Mutating a minibinder against an AbiEi antitoxin domain

The target was the AbiEi antitoxin C-terminal domain-containing protein from the Patescibacteria group.

Target sequence: MFLQQLVKTGKTVFSSEDLGKIFEIDNKNYLKVVLSRLTKRGELIRLRKGIFIIREDYNRYELANKLKRPSYVSLERILFENDIIFQDYSNAITSVSNNSYKEQIAGFDYSYYKIKDEILTNPIGIEIKNNYAVATTERASCDLIYLMKNFYFDNIDHINKDLLKEISKIYNKRVIREVEKICSTQKNMEK

Starting binder, 63 residues: MSKILRQWEKYIEKVKDEEVKEEARKVLERYRNSNTSDSKFESWEELMEILQDSGYEEVFFIQ

The predicted pose of the binder on its target:
């Protein structure tokens, strides 16, 4: 049955192209009929044109990667999740990509920021989990520094400074200098 | 001359399991030979998965 095929993948978000491959349906018109029927039965939920879920508790990072490719989740969302910045990004998913884009889905803001292809495709500090690509804290920090003239980190104590320096080298001289400033900031000794 | 290819080669050479290292090299060759951004990105995703399975943090940030 089609739903069982989807559950076996472990994915929570599917494009029309994904569904065509999983269902082994090459005919686009037939695929549209199948997806329409599954949606009418409530076995699929359409989030927007060409994007489907099977449960309301889908992974929003999977959605971010499917909405615009190539991309990985980075920037303020990751920094917020890891307590590097305190400004609330709980309803915002920020990504880097090869072009700028924004879309709002189900109360969440999905934003994509352009970065050079040679940086975008460099693997350092990007994790591919089973179903989505996401930046480490250090990669997200460097992405933000690269993209923003003005940035502020509320808490740098848990940033891995050696990794941050290594990652900064893939960007430009300004990013390297800003990372060196961050790494030379003295922590309060003795707690 | 590609900074990306040199960076991938650097990380692949740190992999200790020779079977994993050889698999990664084959995927990197596919990346090098890809003609479209989509196919390069697919190969990039596969490389990331291989390195993650081989102890990603150890490959990129050394003891």
């Amino acid at each position: 049955m089609f739903l069982q095929q989807l559950v076996k993948t472990g994915k929570t978000v599917f494009s029309s192209e994904d569904l065509g491959k999983i269902f082994e349906i090459d005919n686009k018109n037939y695929l549209k009929v199948v997806l329409s029927r599954l949606t009418k039965r409530g076995e699929l939920i359409r989030l927007r044109k060409g994007i489907f879920i099977i449960r309301e508790d889908y992974n929003r990072y999977e959605l971010a990667n499917k909405l615009k490719r190539p991309s990985y989740v980075s920037l303020e969302r990751i920094l917020f999740e890891n307590d590097i910045i305190f400004q609330d990004y709980s309803n915002a998913i920020t990504s880097v990509s090869n072009n700028s884009y924004k879309e709002q889905i189900a109360g969440f803001d999905y934003s994509y920021y352009k970065i050079k292809d040679e940086i975008l495709t460099n693997p350092i500090g990007i994790e591919i989990k089973n179903n989505y690509a996401v930046a480490t804290t250090e990669r997200a920090s460097c992405d933000l520094i690269y993209l923003m003239k003005n940035f502020y980190f509320d808490n740098i104590d848990h940033i891995n400074k050696d990794l941050l320096k290594e990652i900064s080298k893939i960007y430009n001289k300004r990013v390297i200098r800003e990372v060196e400033k961050i790494c030379s900031t003295q922590k309060n000794m003795e707690k | 001359m590609s900074k990306i290819l040199r960076q991938w080669e650097k990380y692949i050479e740190k992999v200790k399991d020779e079977e994993v290292k050889e698999e990664a090299r084959k995927v990197l060759e596919r990346y090098r030979n890809s003609n479209t951004s989509d196919s390069k990105f697919e190969s990039w995703e596969e490389l990331m998965e291989i390195l993650q399975d081989s102890g990603y943090e150890e490959v990129f940030f050394i003891q």

All structures and binding outcomes here were computed predictions, not measurements.

With I to V at position 4 and W to F at position 44, predicted binding improved greatly. In the binder's first helix, V4 kept the contact with target E118 and added N122. In the third, F44 still lay against target T121, although it lacked the ring NH with which tryptophan had hydrogen-bonded to that residue's backbone. The binder shifted, and its S37 gained a hydrogen bond to target D117. Neither mutation could be credited alone, and both passed into the new parent.

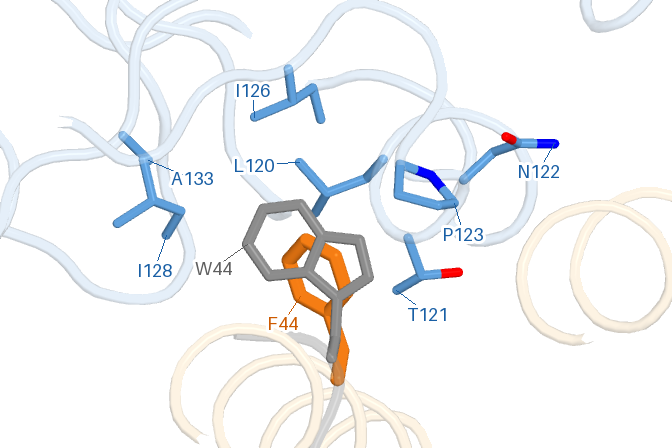
W to F at position 44 near target T121, P123 and I126, with the old side chain gray, the new one orange and target residues blue. Here and below, any dashes link polar atoms that lie close in one sampled model; only those that persist from model to model count as bonds in the text.

The next mutant carried F to Y at position 60, in the fourth helix, and I to V at position 62, in the terminal loop. Its modelled grip loosened. F60 had grazed target P123, G125, I126 and I128, whereas Y60 rested on I124. The shorter V62 kept target I124 and E166 but lost L163. New packing by binder F44 and L51 did not compensate, and the parent was retained.

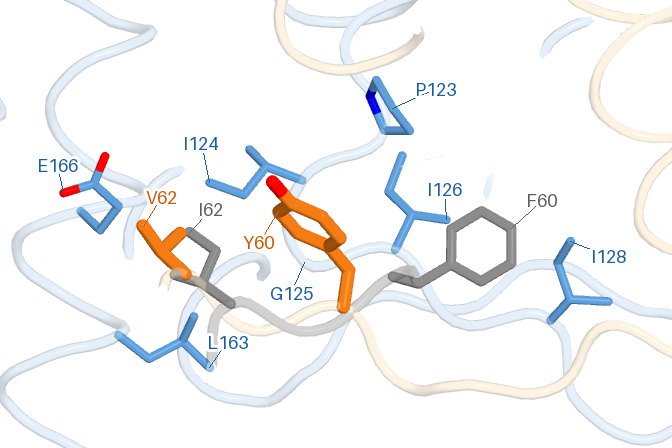
F to Y at position 60 and I to V at position 62, near target I124, I128 and L163.

Given E to Q at position 45, in the third helix, the mutant was expected to bind less well than the parent. Glutamate had formed a salt bridge with target R69 and touched P70, while neutral glutamine merely lay against R69. The binder also shifted, and its Q7 lost target I124, so the missing charge may have been only part of the cost.

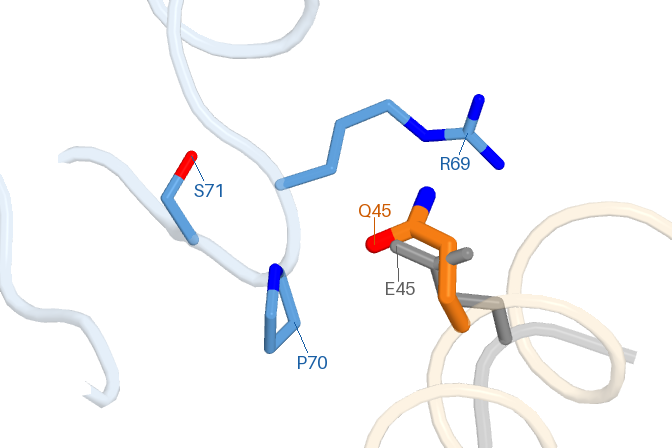
E to Q at position 45, beside target R69, P70 and S71.

Introducing L in place of F at position 44 sharply lowered predicted binding. The ring had rested on target T121, but with leucine the binder could not be placed reliably. Since both tryptophan and phenylalanine had supported a complex, this site probably needed a broad aromatic face.

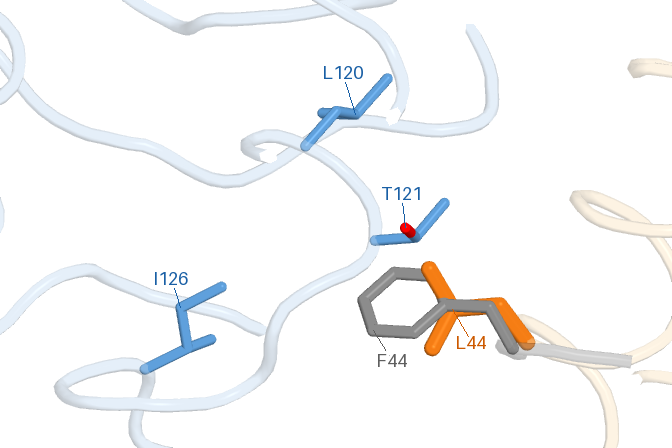
F to L at position 44, near target L120, T121 and I126.

A mutation of Q to F at position 7, in the first helix, made computed binding much worse. Glutamine had lain along target N122, P123 and I124. Phenylalanine reached I170 but left P123, and in the shifted complex binder Y11 also lost P123. The rigid ring seemed a poor fit for this target loop.

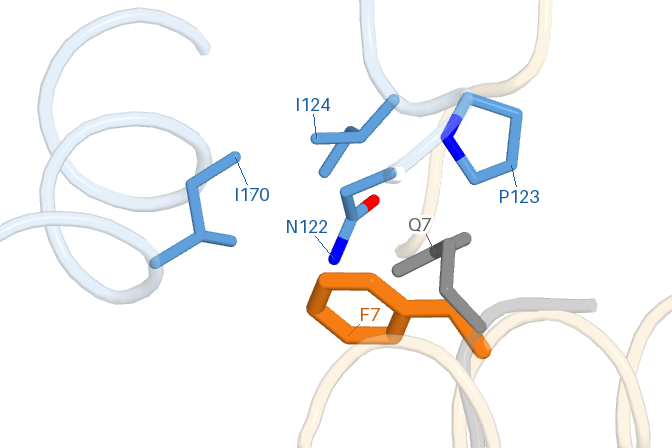
Q to F at position 7, beside target N122, P123, I124 and I170.

With F to I at position 41, in the third helix, predicted binding held. Isoleucine kept target P70, N98 and D117 but gave up L120 and T121. Binder F44 picked up P70 and L120, while binder residues 3, 4 and 7 each lost a contact. The ring at 41 appeared dispensable, but with no clear gain the parent stayed.

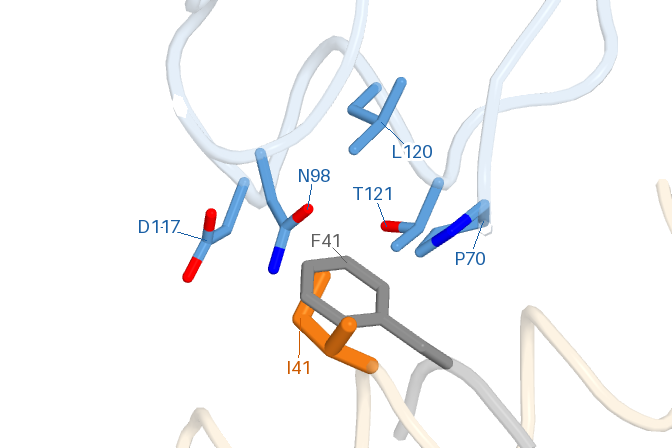
F to I at position 41, among target P70, N98, D117, L120 and T121.

The binder was then altered by Q to W at position 7 and F to W at position 60, and its predicted hold weakened. W7 kept the glutamine's contacts and added target E166, while W60 made no lasting contact. Binder W8, F44 and L51 gained packing, yet a larger side chain or an added contact evidently did not ensure a better fit. The pair was discarded.

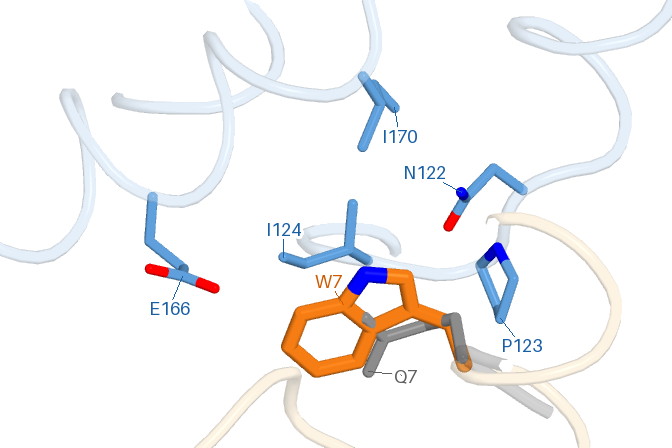
Q to W at position 7, near target N122, P123, I124 and E166.

Given F to N at position 61, in the terminal loop, the mutant was expected to surpass the parent by a wide margin. Phenylalanine had rested on target E127 and T136, whereas asparagine only brushed E127. A small polar residue may have suited these polar neighbors better, although the contacts alone did not explain so large a gain. This mutant became the parent.

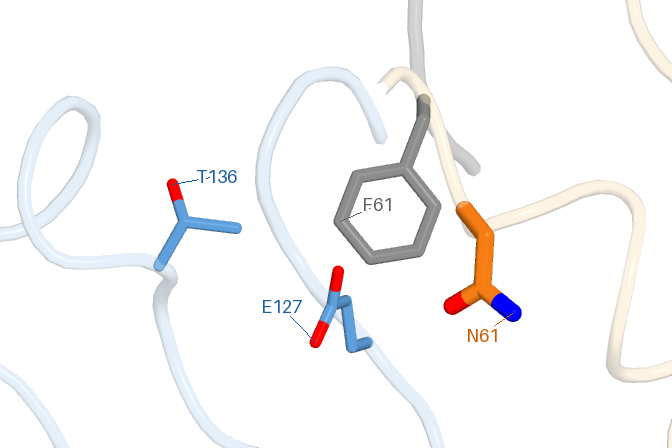
F to N at position 61, beside target E127 and T136.

Introducing K to V at position 3 and Y to L at position 11, both in the first helix, greatly reduced predicted binding. K3 had hydrogen-bonded to target N122 through its own backbone and also to the backbone of target K169, while V3 scarcely reached N122. L11 still touched target P123, but without the aromatic face that stacks well on proline. Binder Q7 lost target I124, and binder I62 lost L163. The two mutations' effects could not be separated.

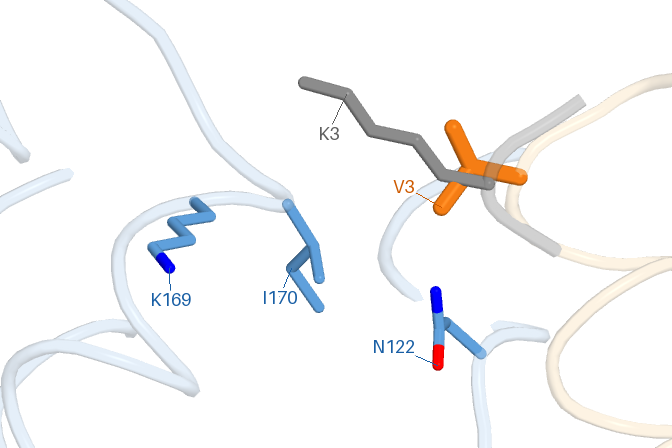
K to V at position 3, near target N122, K169 and I170.

A mutation of F to G at position 41 improved computed binding. Glycine gave up the ring's packing on target P70, N98, D117, L120 and T121, retaining only a faint touch on P70. Its neighbors, however, gained: binder S37 hydrogen-bonded to target N98, F44 reached target I126, and E45 hydrogen-bonded to the backbone of target S71. Removing the side chain, rather than trimming it to isoleucine, perhaps let the third helix seat better. G41 was carried forward.

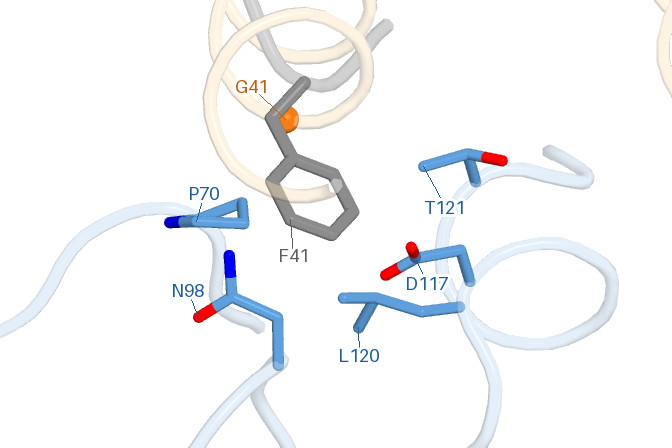
F to G at position 41, among target P70, N98, D117, L120 and T121.

With E to Q at position 45 in this new parent, predicted binding was about unchanged. Glutamine still touched target R69 but lost the salt bridge, the P70 contact and the bond to S71, and binder S37 lost target N98. The contacts did not explain this tolerance, and the value of the charge apparently depended on the rest of the binder. E45 remained.

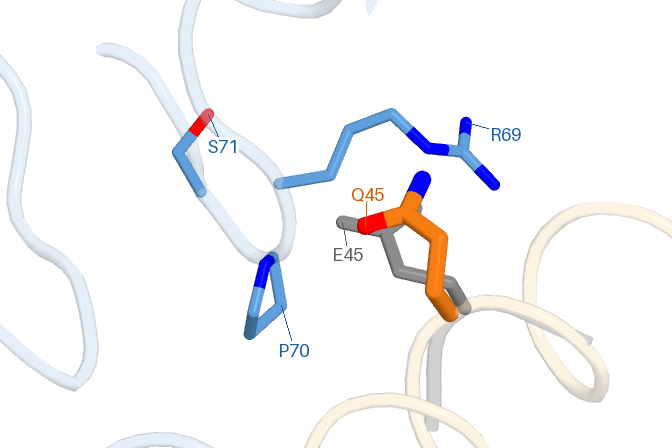
E to Q at position 45, near target R69, P70 and S71.

Another mutant combined W to Y at position 8, in the first helix, with Y to S at position 31, in the second. Its modelled grip was far looser. Y8 preserved the hydrogen bond to the backbone of target T121 but packed on T121 instead of P123. Y31 had both bonded to and leaned on T121, whereas the short serine made no stable contact. The binder took up a different position, suggesting that one or both original rings helped orient it.

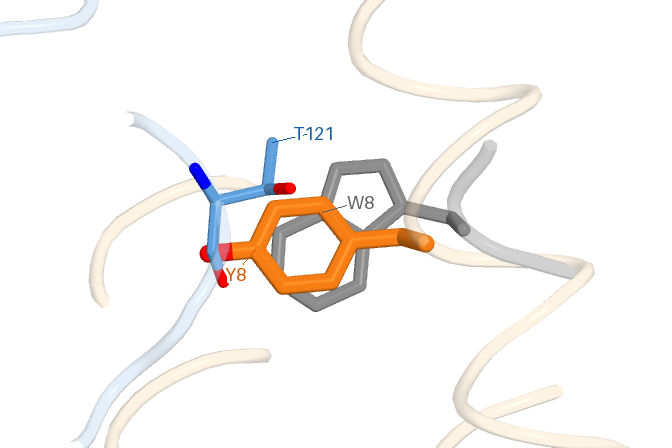
W to Y at position 8 near target T121, with the old binder laid onto the new pose.

Given Q to F at position 7 in the current parent, the mutant was expected to fall far short in binding. This time the ring kept target N122, P123 and I124 while adding I170, and binder M48 gained target I126, although binder E45 lost its packing on R69. Loss of P123 therefore could not explain both phenylalanine results. The site more likely favored a slender, flexible, polar side chain.

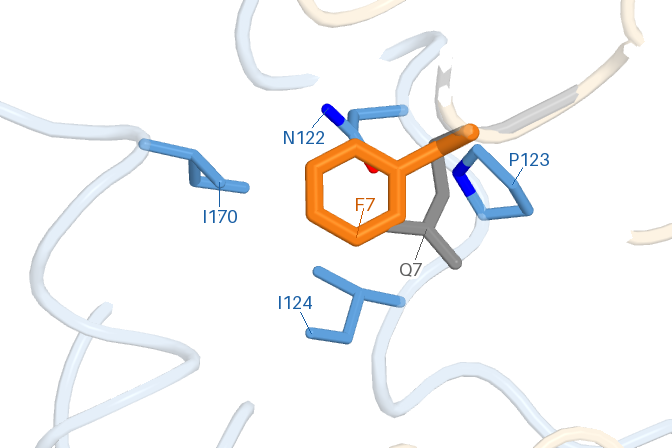
Q to F at position 7, near target N122, P123, I124 and I170.

Introducing N in place of Y at position 11 steeply lowered predicted binding, and no dependable complex emerged. Tyrosine had covered target P123, a nonpolar surface that a short amide is ill suited to bury. Together with the earlier leucine-containing mutant, this pointed to a need for the ring.

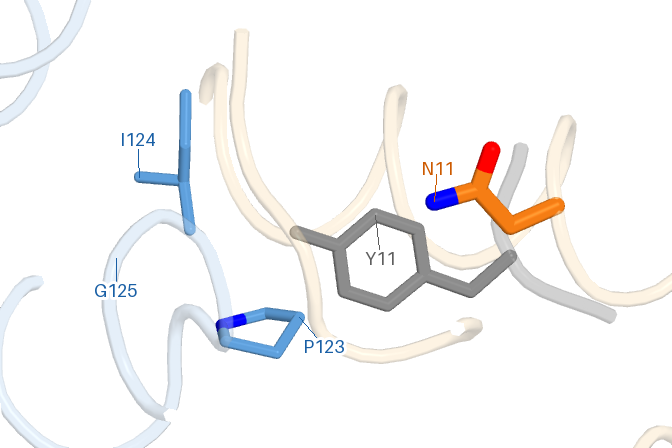
Y to N at position 11 near target P123, I124 and G125, with the mutant laid onto the parent's pose.

The combination of K to E at position 3 and D to E at position 38 left computed binding much as it was. E3 lost the lysine's hydrogen bonds and only skimmed target N122 and I170. In the third helix, E38 lost the aspartate's slight contact with target N98, and binder S37 lost its bond there. Neither mutation was kept. The tolerance of a charge reversal at 3 hinted that L11, rather than V3, had caused the earlier drop.

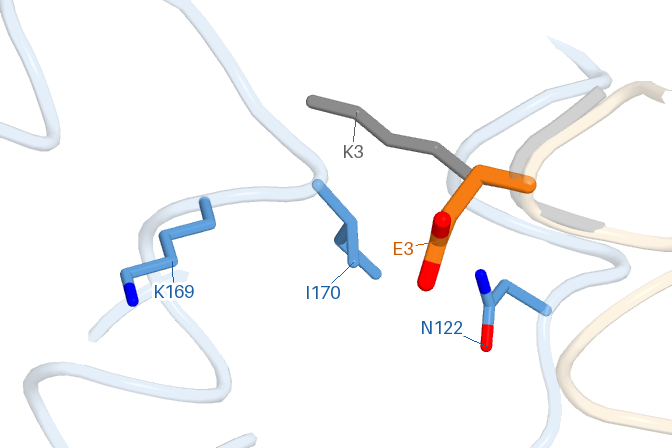
K to E at position 3, near target N122, K169 and I170.

With F to L at position 60 and I to E at position 62, predicted binding stayed level. L60 kept target I128 but lost P123, E62 let go of target I124 and L163, and binder N61 settled against target E127. The nonpolar contacts given up by the tail seemed to matter little in this parent, which was retained.

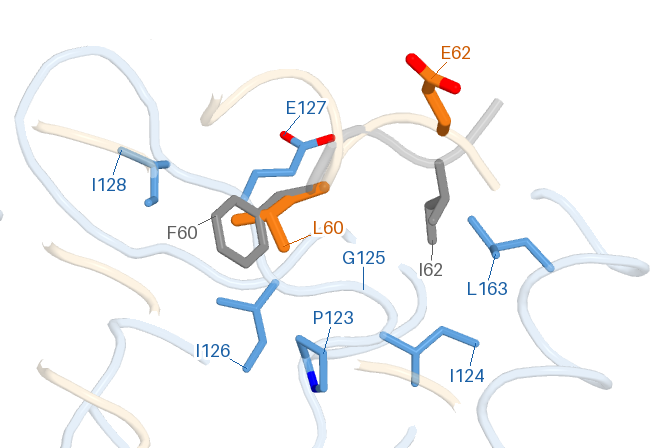
F to L at position 60 and I to E at position 62, near target P123, I124, I128 and L163.

The binder was next altered by G to R at position 41, and its predicted grip slackened. Arginine filled the space against target P70, N98 and D117 and formed a salt bridge with D117. In exchange, binder S37 lost target N98, K40 lost its salt bridge to target E118, and F44 lost target I126. Bulk here again appeared to cost the neighbors their contacts, so glycine stayed.

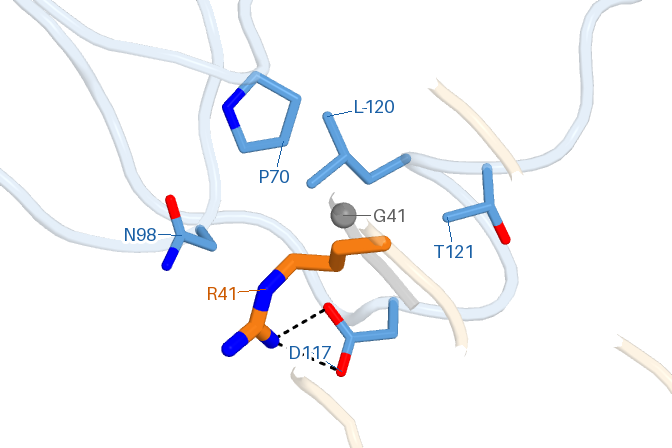
G to R at position 41, among target P70, N98 and D117.

Given I to Y at position 62, the mutant was expected to bind about as well as the parent. Tyrosine kept target L163 but lost I124, consistent with a permissive site at the end of the chain. It was not adopted.

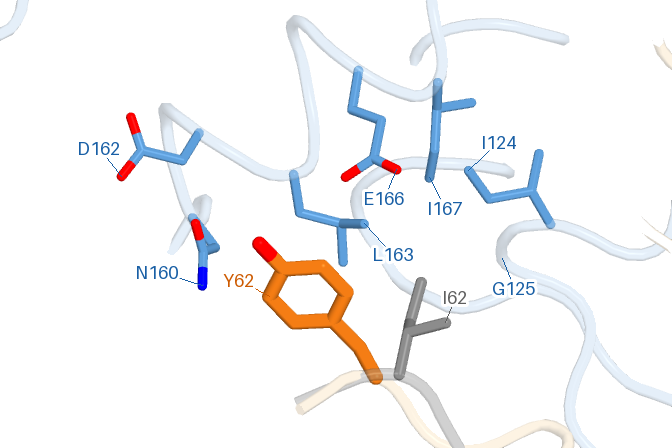
I to Y at position 62, near target I124 and L163.

The best design was therefore the parent carrying I to V at position 4, F to G at position 41, W to F at position 44 and F to N at position 61. It was predicted to bind far better than the starting binder, with a confidently modelled interface.

Final sequence: MSKVLRQWEKYIEKVKDEEVKEEARKVLERYRNSNTSDSKGESFEELMEILQDSGYEEVFNIQ

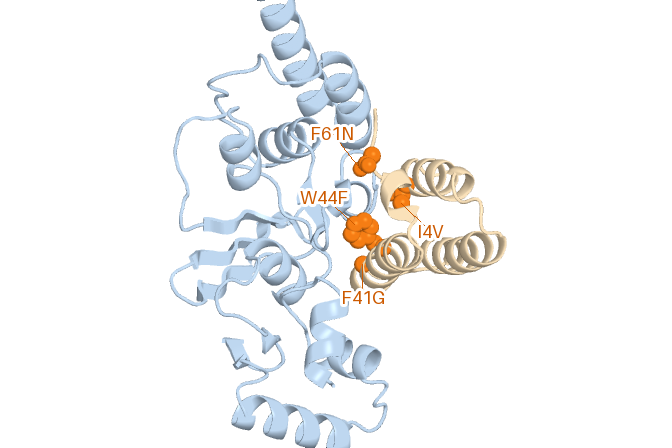
The final complex, with the target pale blue, the binder pale orange and side chains that differ from the start as orange spheres.

The predictions favored a binder built around the target's stretch from T121 to I128. Aromatic side chains at binder positions 11 and 44 mattered most clearly, with tyrosine on target P123 and phenylalanine on target P70, T121 and I126. Binder W8 and Y31, tested only together, added packing and hydrogen bonds at T121, and glutamine was preferred at 7. Binder V4 arrived with F44 and was never tested alone, while M48, Q52 and E57 covered target I128 without being varied.

At the margins, the predictions favored less bulk: glycine at 41, leaving binder S37, K40 and E45 to make polar contacts, and asparagine at 61. Binder positions 3, 38, 60 and 62 tolerated some changes, although Y60 with V62 fared worse, and the charge at 45 helped in only one of two parents. The changes to avoid were removing the ring at 11 or 44, replacing W8 and Y31 together, placing an aromatic residue at 7, and refilling position 41, even for a new salt bridge.